# An antibody Fv against an HMA domain-containing protein

The surface covered by this antibody Fv, on an HMA domain-containing protein from Methanosarcinales, took in a strand, a helix and neighboring loops. It was rich in arginine and lysine, with a patch of hydrophobic side chains alongside.

Target sequence: MVMRTLEIRKIRFLIPHDRIDDVVSRIKEINKALEITVKGDEVQVAGDLRNAKMRKSILKLLWGESYG

Starting Fv: VH: QVQLQQSGAEVMKPGASVKISCKGTGYTFKRSSIEWVKQRPGHGLERIGEIMPGFGNINYNEKFRGKATFTADKSSKTAYMQLSSLTSEDSAVYYCARGDYLESPMDYWGQGTSVTVSS VL: DVLMTQTPLSLPVSLGDQASISCRSSQSLLDDDGNTDLEWYLQKPGQSPKLLIYKASNRASGVPDRFSGSGSGTDFTLKISRVEAEDLGVYYCFQPYYLPFTFGGGTKLEIK

Folding the sequences together gives this model.
Amino acid sequence: MVMRTLEIRKIRFLIPHDRIDDVVSRIKEINKALEITVKGDEVQVAGDLRNAKMRKSILKLLWGESYG
Amino acid sequence: QVQLQQSGAEVMKPGASVKISCKGTGYTFKRSSIEWVKQRPGHGLERIGEIMPGFGNINYNEKFRGKATFTADKSSKTAYMQLSSLTSEDSAVYYCARGDYLESPMDYWGQGTSVTVSS
Amino acid sequence: DVLMTQTPLSLPVSLGDQASISCRSSQSLLDDDGNTDLEWYLQKPGQSPKLLIYKASNRASGVPDRFSGSGSGTDFTLKISRVEAEDLGVYYCFQPYYLPFTFGGGTKLEIK
Repeated sequence: MVMRTLEIRKIRFLIPHDRIDDVVSRIKEINKALEITVKGDEVQVAGDLRNAKMRKSILKLLWGESYG
Repeated sequence: QVQLQQSGAEVMKPGASVKISCKGTGYTFKRSSIEWVKQRPGHGLERIGEIMPGFGNINYNEKFRGKATFTADKSSKTAYMQLSSLTSEDSAVYYCARGDYLESPMDYWGQGTSVTVSS
Repeated sequence: DVLMTQTPLSLPVSLGDQASISCRSSQSLLDDDGNTDLEWYLQKPGQSPKLLIYKASNRASGVPDRFSGSGSGTDFTLKISRVEAEDLGVYYCFQPYYLPFTFGGGTKLEIK
């Protein structure tokens, strides 16, 4: 197992509470291997984000849904 | 107008730590990223990583994990990079530059901060 | 890591000459939308780098039209149609597509 491929990048955004379930579901559709942590309105996505298409999709989604 | 103003030159001893500042004005500081770039004499440019000050989102090039630490203070519109356990390989000019979380180009750069590590 | 290879390392020119600088990436930088994330920066002596070109061929604001970028995928070229004294310095290509984002080694444009 190549451990260096698991260098984890963490992305955090505040997401409106009523949007969190949908946002989490859409992130899993993009890449089900990502770890998602929700604390209040904060959604954290962690995982191997080196794939450019997947990373840009995650960023666009989170940025577009975020507040604050 | 967008400006990135960095702190002044530093002369440091091996093993010490140094903290470089980068103050961003003329734009919405907390909605942009601050990129950090290293330039050693004769070695060109290396991107260290980025911070988005809004929520403290931080990404490091793995090469610099443990060497560089990013922080930001939204109220003073200032980003910081701390370099720890300094060696001669850390002697360089360090730049901050503006980007955004959608990874747009580094369109505005600070003036650079020279760090010299000497015995 | 994506290796960005620039040639030549040094490019001596006379003022008014055309200059051509090459950059090659170890992996394709072409995205699914047909765009190529490749940037060019110029660092003039004693100055910070400045953005010249983004997405391989788009000139940044204020960049003269004598600068043109071309290429797609892995092979990229920056051309200067008529070199002026203000164009002297070190040119870097940069890929902001694959993490970690990486620069080329630089090409120094200098007077013969």

All structures and outcomes here were computed, and none was measured. Binder residues are labeled heavy or light and numbered sequentially along each chain, without an antibody numbering scheme.

At the start, heavy-chain loops covered target Phe13, Leu59 and Trp63 and reached target Arg9 and Arg12 on the strand. The light chain lay against the target helix from Ala52 to Lys56. Each trial edited the working design, meaning the best found so far.

## The hydrophobic patch and the helix

Trial 1 changed heavy Phe55 to Tyr, heavy Tyr101 to Phe and light Tyr98 to Glu. Heavy Phe55 had rested on target Phe13 and Gly68, and heavy Tyr101 on target Leu59 and Trp63, while light Tyr98 grazed target Arg50. The variant ranked better and became the working design.

Heavy Tyr55 lay against target Arg12, Phe13, Leu14 and Trp63 and hydrogen-bonded to the backbone of target Tyr67. Heavy Phe101 met target Ile11, and light Glu98 hydrogen-bonded to the backbone of target Ala52. Light Asp31 gained a salt bridge to target Lys56, while heavy Glu50 lost one to target Arg9. An aromatic ring able to hydrogen-bond and an extra acid near a basic surface may both have helped, but the edits were not separated.

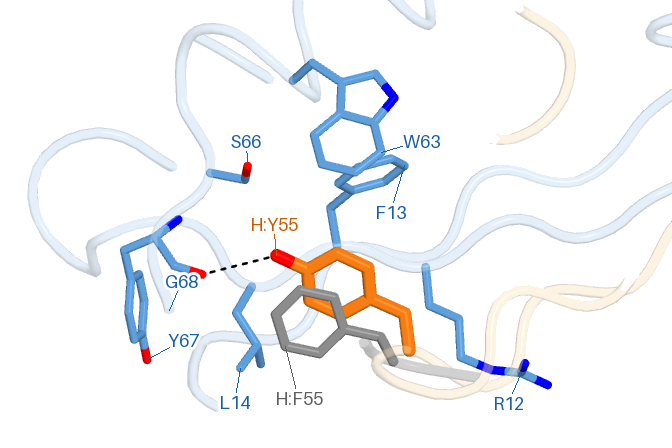
Heavy Phe55 to Tyr is shown with the old side chain gray, the new one orange and target residues, including Phe13, Trp63 and Tyr67, blue. These views use one predicted model apiece and draw its polar contacts as dashes; the discussion ignores those that don't recur across predictions.

Trial 2 changed light Tyr97 to Gln. The tyrosine had contacted target Ala52 and Lys56, and its backbone hydrogen-bonded to target Arg55. The variant ranked about the same and was not kept. Glutamine retained the Ala52 contact and the backbone bond, suggesting that the ring was dispensable.

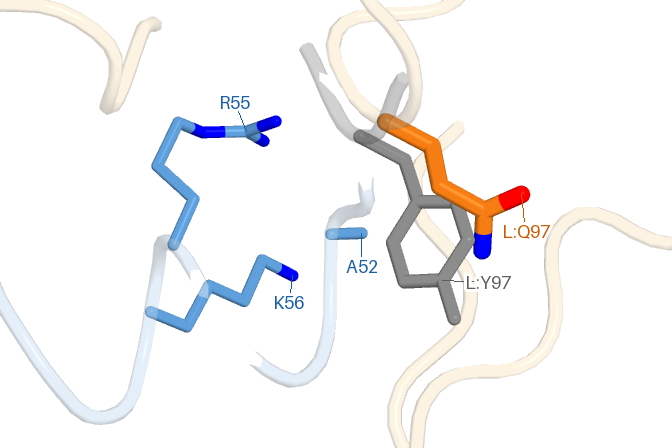
Light Tyr97 to Gln is shown beside target Ala52, Arg55 and Lys56.

Trial 3 changed heavy Lys30 to Leu, heavy Phe101 to His and light Asp31 to Leu. In that order, the old residues had brushed target Gly68, contacted target Ile11 and formed a salt bridge with target Lys56. The edits were predicted to diminish binding. The Fv sat differently, with neither new heavy residue in steady contact and light Leu31 against target Ala52. Losing a charge pair and a hydrophobic contact could explain the decline.

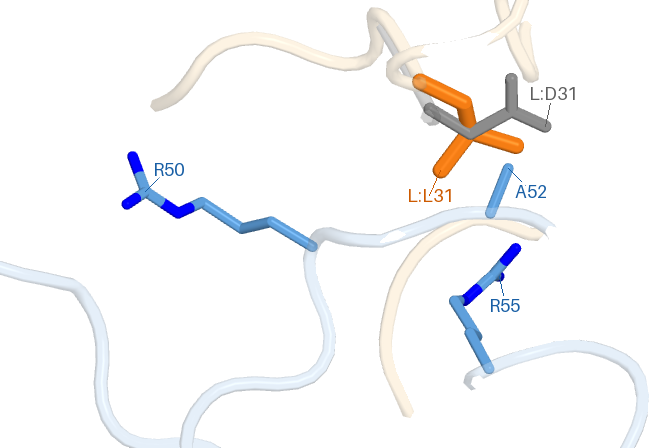
Light Asp31 to Leu is shown near target Arg50, Ala52 and Arg55, with the old binder overlaid on the new pose.

## The strand and its neighbors

Trial 4 changed heavy Asn59 to Asp, where the amide had only just reached target Arg9. The variant was predicted to bind more tightly and became the working design. Aspartate formed a salt bridge with that arginine, and heavy Arg65 no longer held a like charge close to it. Because Asn and Asp are nearly the same size, this lone edit pointed to charge as the cause.

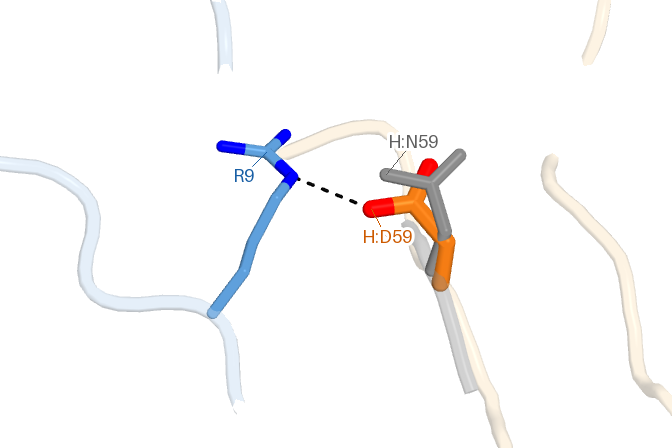
Heavy Asn59 to Asp is shown with target Arg9.

Trial 5 changed heavy Tyr55 to Arg, light Leu99 to Ala and light Phe101 to Ile. The tyrosine had covered target Phe13, Leu14 and Trp63, the leucine target Arg9 and Arg50, and the phenylalanine target Arg55. The variant ranked far worse. It could not be placed reliably on the target, so its contacts were unknown. Disturbing the packing of both chains at once was a plausible cause.

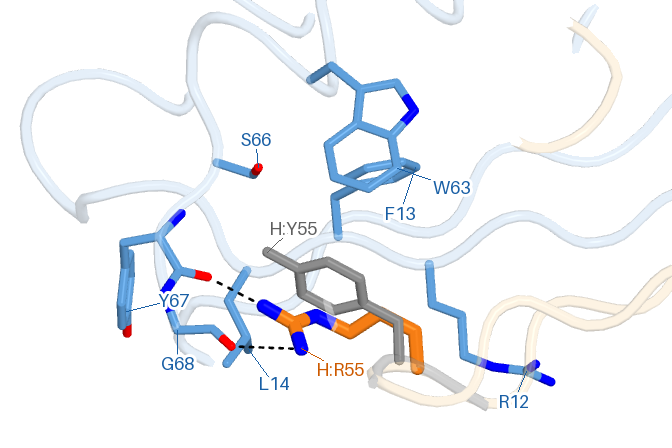
Heavy Tyr55 to Arg is shown with target Phe13, Leu14, Trp63 and Tyr67.

Trial 6 changed heavy Gly56 to Ala, heavy Asn57 to Lys, heavy Glu103 to Leu and light Glu98 to His. Heavy Asn57 had touched target Ile11 and hydrogen-bonded to the backbone of target Arg12. Heavy Gly56 and Glu103 had skimmed target Arg12 and Leu59 respectively, and light Glu98 lay on target Arg50. The variant came out far behind in the prediction, with no dependable binding geometry. Removing two acids and adding a lysine probably suited this basic surface poorly.

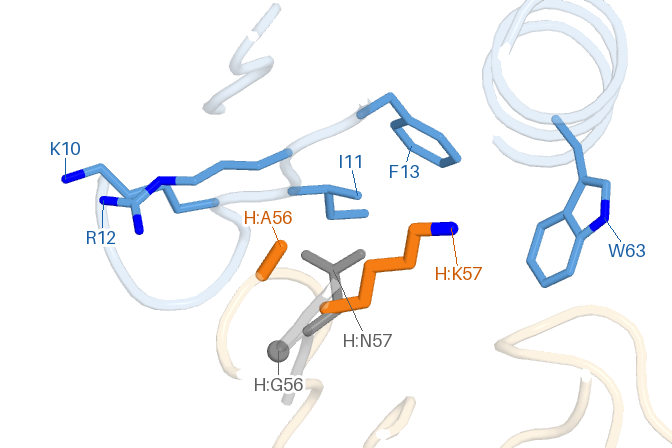
Heavy Asn57 to Lys and Gly56 to Ala are shown near target Ile11, Arg12 and Phe13.

Trial 7 changed heavy Asp59 to Val, light Tyr97 to His and light Leu99 to Ile. The aspartate had paired with target Arg9, the tyrosine had met target Ala52 and Arg55, and the leucine target Arg9 and Arg50. The variant was inferior by the score. Histidine kept the tyrosine's contacts, and isoleucine held target Arg50 but traded Arg9 for Arg55. Valine touched target Arg9 without balancing its charge, and heavy Arg65 was again close by, so the lost salt bridge probably contributed.

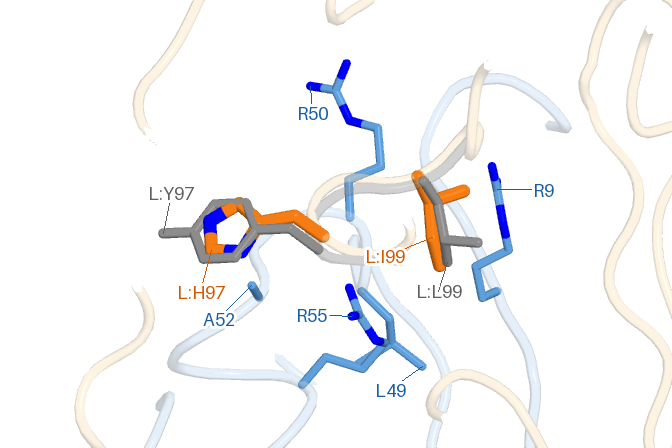
Light Leu99 to Ile and Tyr97 to His are shown with target Arg9, Arg50, Ala52 and Arg55.

## Along the helix

Trial 8 changed heavy Arg31 to Tyr, heavy Tyr55 to Arg and light Tyr97 to Asn. Both heavy residues had leaned on target Trp63, and the light tyrosine on target Ala52. The variant was predicted to bind far more weakly. Heavy Tyr31 met target Gly68, and heavy Arg55 still reached target Phe13 and the Tyr67 backbone, but neither covered Trp63. Light Asn97 kept only the backbone bond to target Arg55. Reduced hydrophobic packing was a likely cost.

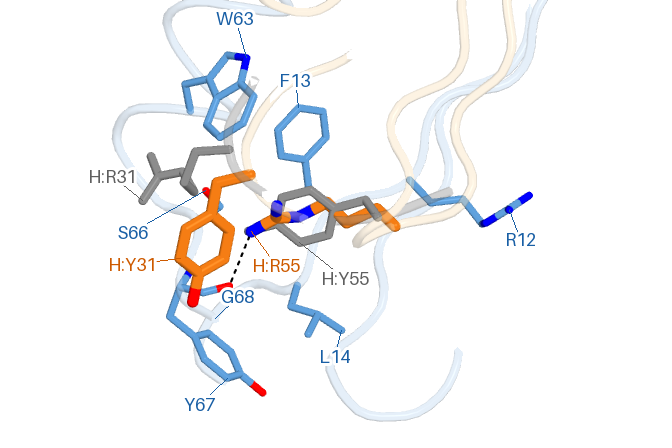
Heavy Tyr55 to Arg and Arg31 to Tyr are shown around target Phe13, Trp63 and Gly68.

Trial 9 changed heavy Asp59 to Asn, light Asp37 to Ala and light Tyr97 to Leu. The acids had paired with target Arg9 and Lys56 respectively, while the tyrosine met target Ala52 and Arg55. This combination ranked far worse. Leucine preserved the tyrosine's contacts, but both salt bridges vanished, as did one between light Asp32 and target Lys53. Lost charge pairing was the simplest explanation.

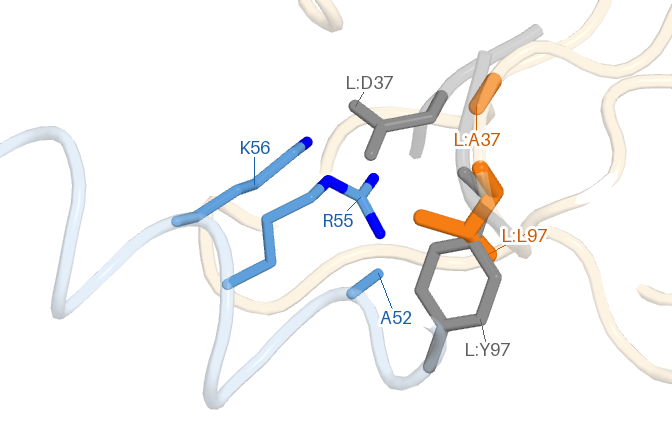
Light Tyr97 to Leu and Asp37 to Ala are shown beside target Ala52, Arg55 and Lys56.

Trial 10 changed heavy Gly56 to Gln, light Asp37 to Gln and light Tyr97 to Glu. The glycine had grazed target Arg12, the aspartate had paired with target Lys56, and the tyrosine had met target Ala52 and Arg55. The edits were predicted to diminish binding greatly. Each glutamine made only glancing contact with the old partner, and light Glu97 bonded backbone to backbone with target Ala52. Neutralizing light Asp37 was again a suspect, though it was never tested alone.

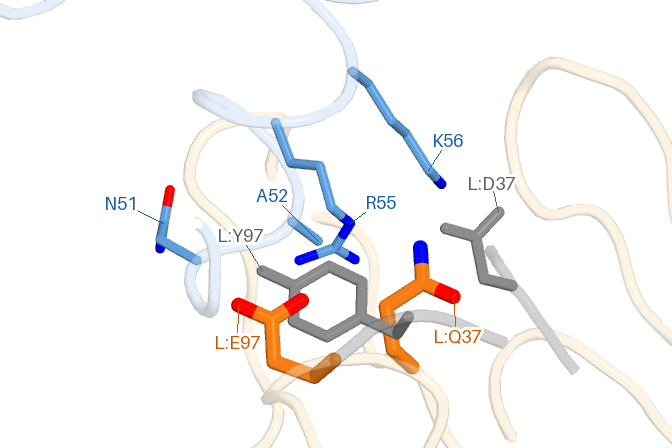
Light Tyr97 to Glu and Asp37 to Gln are shown with target Asn51, Ala52, Arg55 and Lys56.

Trial 11 changed heavy Lys30 to Arg, heavy Tyr55 to Phe, light Asp37 to Ala and light Leu99 to Ala. The lysine had lacked a steady partner, and the tyrosine had covered the hydrophobic patch. The aspartate had paired with target Lys56, and the leucine lay on target Arg9 and Arg50. The variant was far inferior by the score.

Heavy Arg30 gained a hydrogen bond to the backbone of target Gly68. Heavy Phe55 touched target Phe13 and Ser66 but gave up Leu14, Trp63 and the Tyr67 bond, while the alanines lost target Lys56 and Arg9. These losses apparently outweighed the gain.

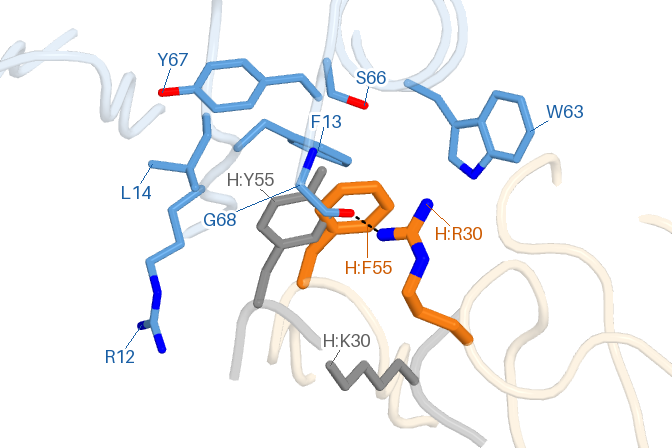
Heavy Tyr55 to Phe and Lys30 to Arg are shown near target Phe13, Trp63, Ser66, Tyr67 and Gly68.

Trial 12 changed heavy Leu102 to Phe. Leucine had nestled against target Arg55 and Leu59, with its backbone hydrogen-bonded to the arginine. The variant ranked worse. Only the Leu59 contact remained, suggesting that a larger, flat ring fitted less well than a branched side chain.

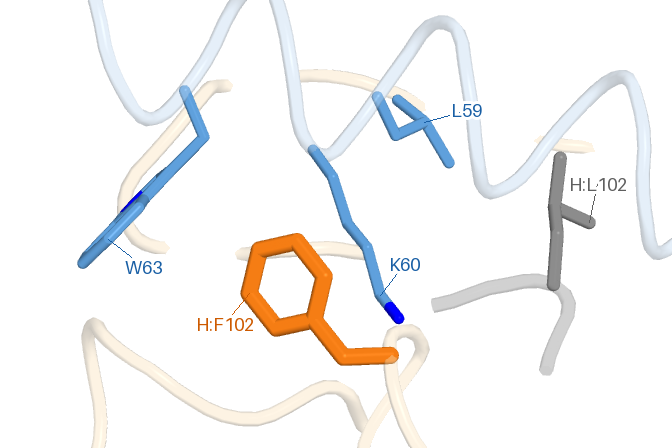
Heavy Leu102 to Phe is shown with target Leu59, Lys60 and Trp63, with the old binder overlaid on the new pose.

## The flanks of the site

Trial 13 changed heavy Tyr55 to Trp, heavy Asn57 to Tyr, light Leu99 to Trp and light Phe101 to Trp. The heavy pair had held the hydrophobic patch and strand backbone, and the light pair had touched target Arg9, Arg50 and Arg55. The variant was predicted to bind far more weakly, and its placement was uncertain. Every edit added bulk, so crowding was possible, but there were no reliable contacts to confirm it.

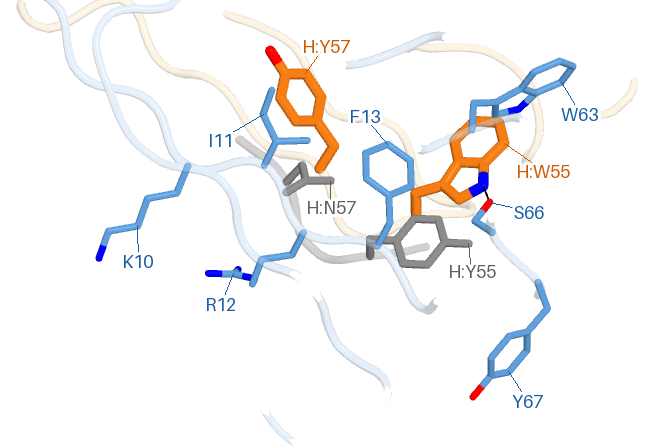
Heavy Tyr55 to Trp and Asn57 to Tyr are shown near target Ile11, Arg12, Phe13 and Trp63.

Trial 14 changed light Asp32 to Phe, replacing a salt-bridge partner of target Lys53. The variant came out behind in the prediction. The ring still lay against the lysine but could not pair with its charge. A large nonpolar group was probably a poor replacement in this charged setting.

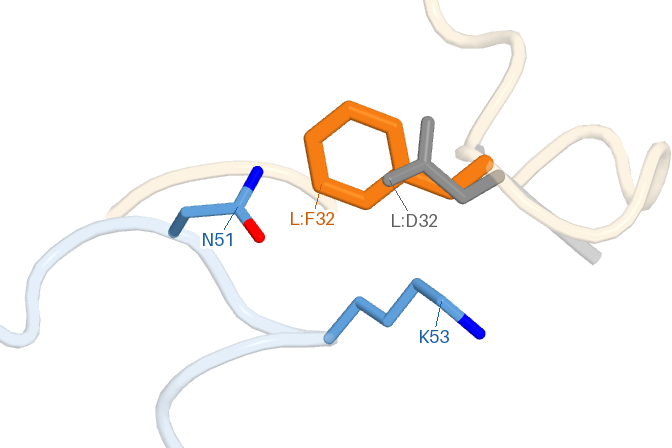
Light Asp32 to Phe is shown beside target Asn51 and Lys53, with the old binder overlaid on the new pose.

Trial 15 changed heavy Asn57 to Ala, heavy Asp59 to Leu and light Leu99 to Phe. The asparagine had bonded to the backbone of target Arg12, the aspartate had paired with target Arg9, and the leucine had touched target Arg9 and Arg50. The variant ranked far worse, and no trustworthy complex emerged. Neither new heavy side chain could make polar bonds, which may have loosened the hold on the strand.

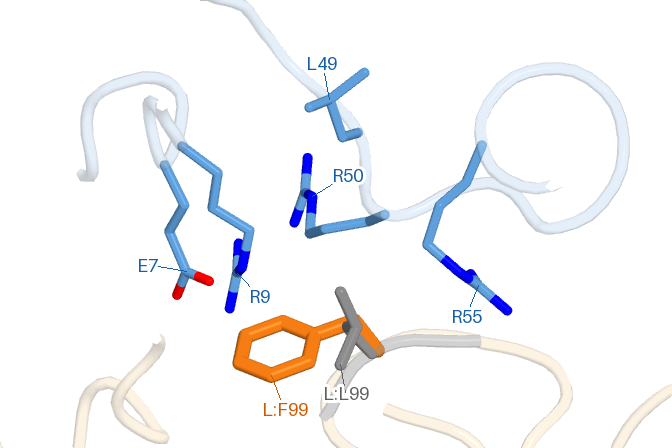
Light Leu99 to Phe is shown near target Arg9, Arg50 and Arg55, with the variant overlaid on the earlier design's pose.

Trial 16 changed heavy Phe29 to Val, heavy Gly54 to Leu, light Asp32 to Ser and light Tyr97 to Gln. Neither heavy residue had made lasting target contact. The aspartate had paired with target Lys53, and the tyrosine had met target Ala52 and Arg55. The edits were predicted to boost binding, and all entered the working design.

Heavy Val29 still had no steady partner, heavy Leu54 brushed target Gly68, and light Ser32 only grazed target Lys53. Light Gln97 bonded backbone to backbone with target Ala52, and heavy Met52 gained packing against target Leu59. These contacts did not clearly explain the improvement, though the salt bridge from light Asp32 was evidently dispensable in this combination.

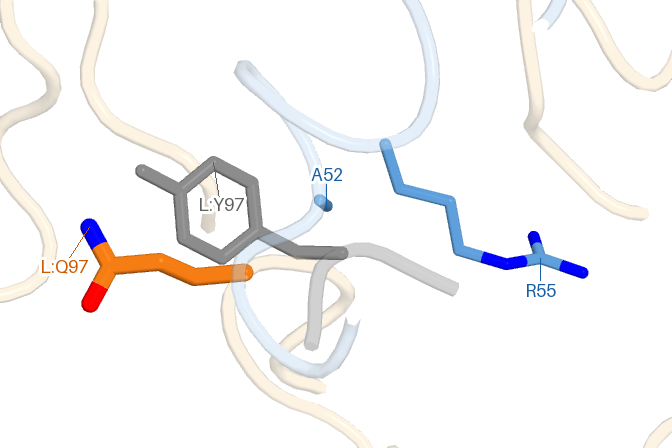
Light Tyr97 to Gln is shown with target Ala52 and Arg55.

Trial 17 changed light Gln97 to Asp, where the main chain had hydrogen-bonded to that of target Ala52. The variant came out about level in the prediction, so glutamine stayed. The bond persisted, consistent with a contact that depended little on the side chain.

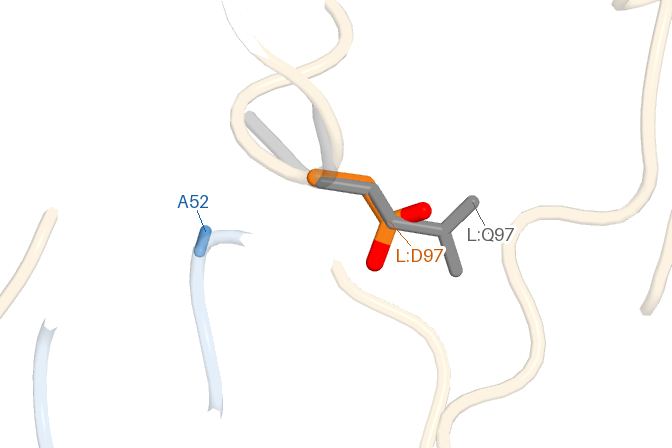
Light Gln97 to Asp is shown beside target Ala52.

## The whole interface

The best design overall came from trial 16: VH: QVQLQQSGAEVMKPGASVKISCKGTGYTVKRSSIEWVKQRPGHGLERIGEIMPLYGNIDYNEKFRGKATFTADKSSKTAYMQLSSLTSEDSAVYYCARGDFLESPMDYWGQGTSVTVSS VL: DVLMTQTPLSLPVSLGDQASISCRSSQSLLDSDGNTDLEWYLQKPGQSPKLLIYKASNRASGVPDRFSGSGSGTDFTLKISRVEAEDLGVYYCFQPQELPFTFGGGTKLEIK

It ranked far better than the start, and its interface was predicted with confidence. The heavy chain carried Phe29 to Val, Gly54 to Leu, Phe55 to Tyr, Asn59 to Asp and Tyr101 to Phe. The light chain carried Asp32 to Ser, Tyr97 to Gln and Tyr98 to Glu.

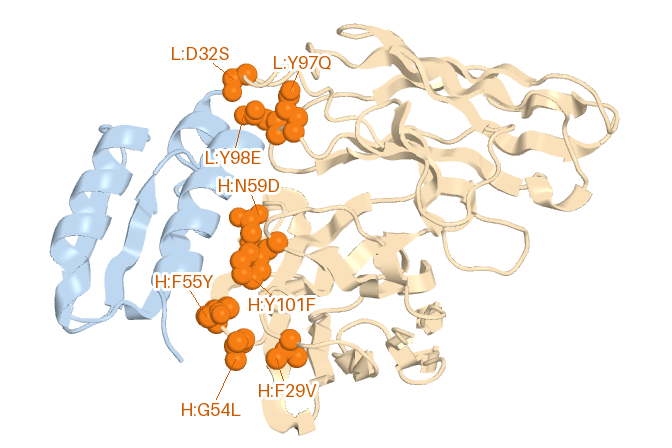
The final complex is shown with the target pale blue, the binder pale orange and side chains that differ from the start as orange spheres.

The predictions favored hydrophobic cover over target Phe13, Leu59 and Trp63, supplied by aromatic heavy Tyr55 and Phe101 and by nonaromatic heavy Met52 and Leu102. Along the strand they favored small polar side chains: heavy Asn57 for the backbone of target Arg12 and, most clearly, heavy Asp59 for target Arg9. Light Leu99 provided medium-sized packing among target Arg9, Arg50 and Arg55, while light position 97 bonded through its backbone and tolerated Tyr, Gln or Asp.

Acidic and polar partners suited the basic helix. In the final model, heavy Glu50 paired with target Arg55, light Asp33 paired with target Lys53, and heavy Ser104 hydrogen-bonded to target Lys56. Light Asp37 also seemed worth keeping, although its earlier salt bridge was not among the final contacts.

Single edits argued against phenylalanine at heavy 102 or light 32. With less certainty, because the edits came in groups, the predictions favored designs that avoided stripping away several acids, adding positive charge at heavy 55 or 57, or enlarging several contact residues at once.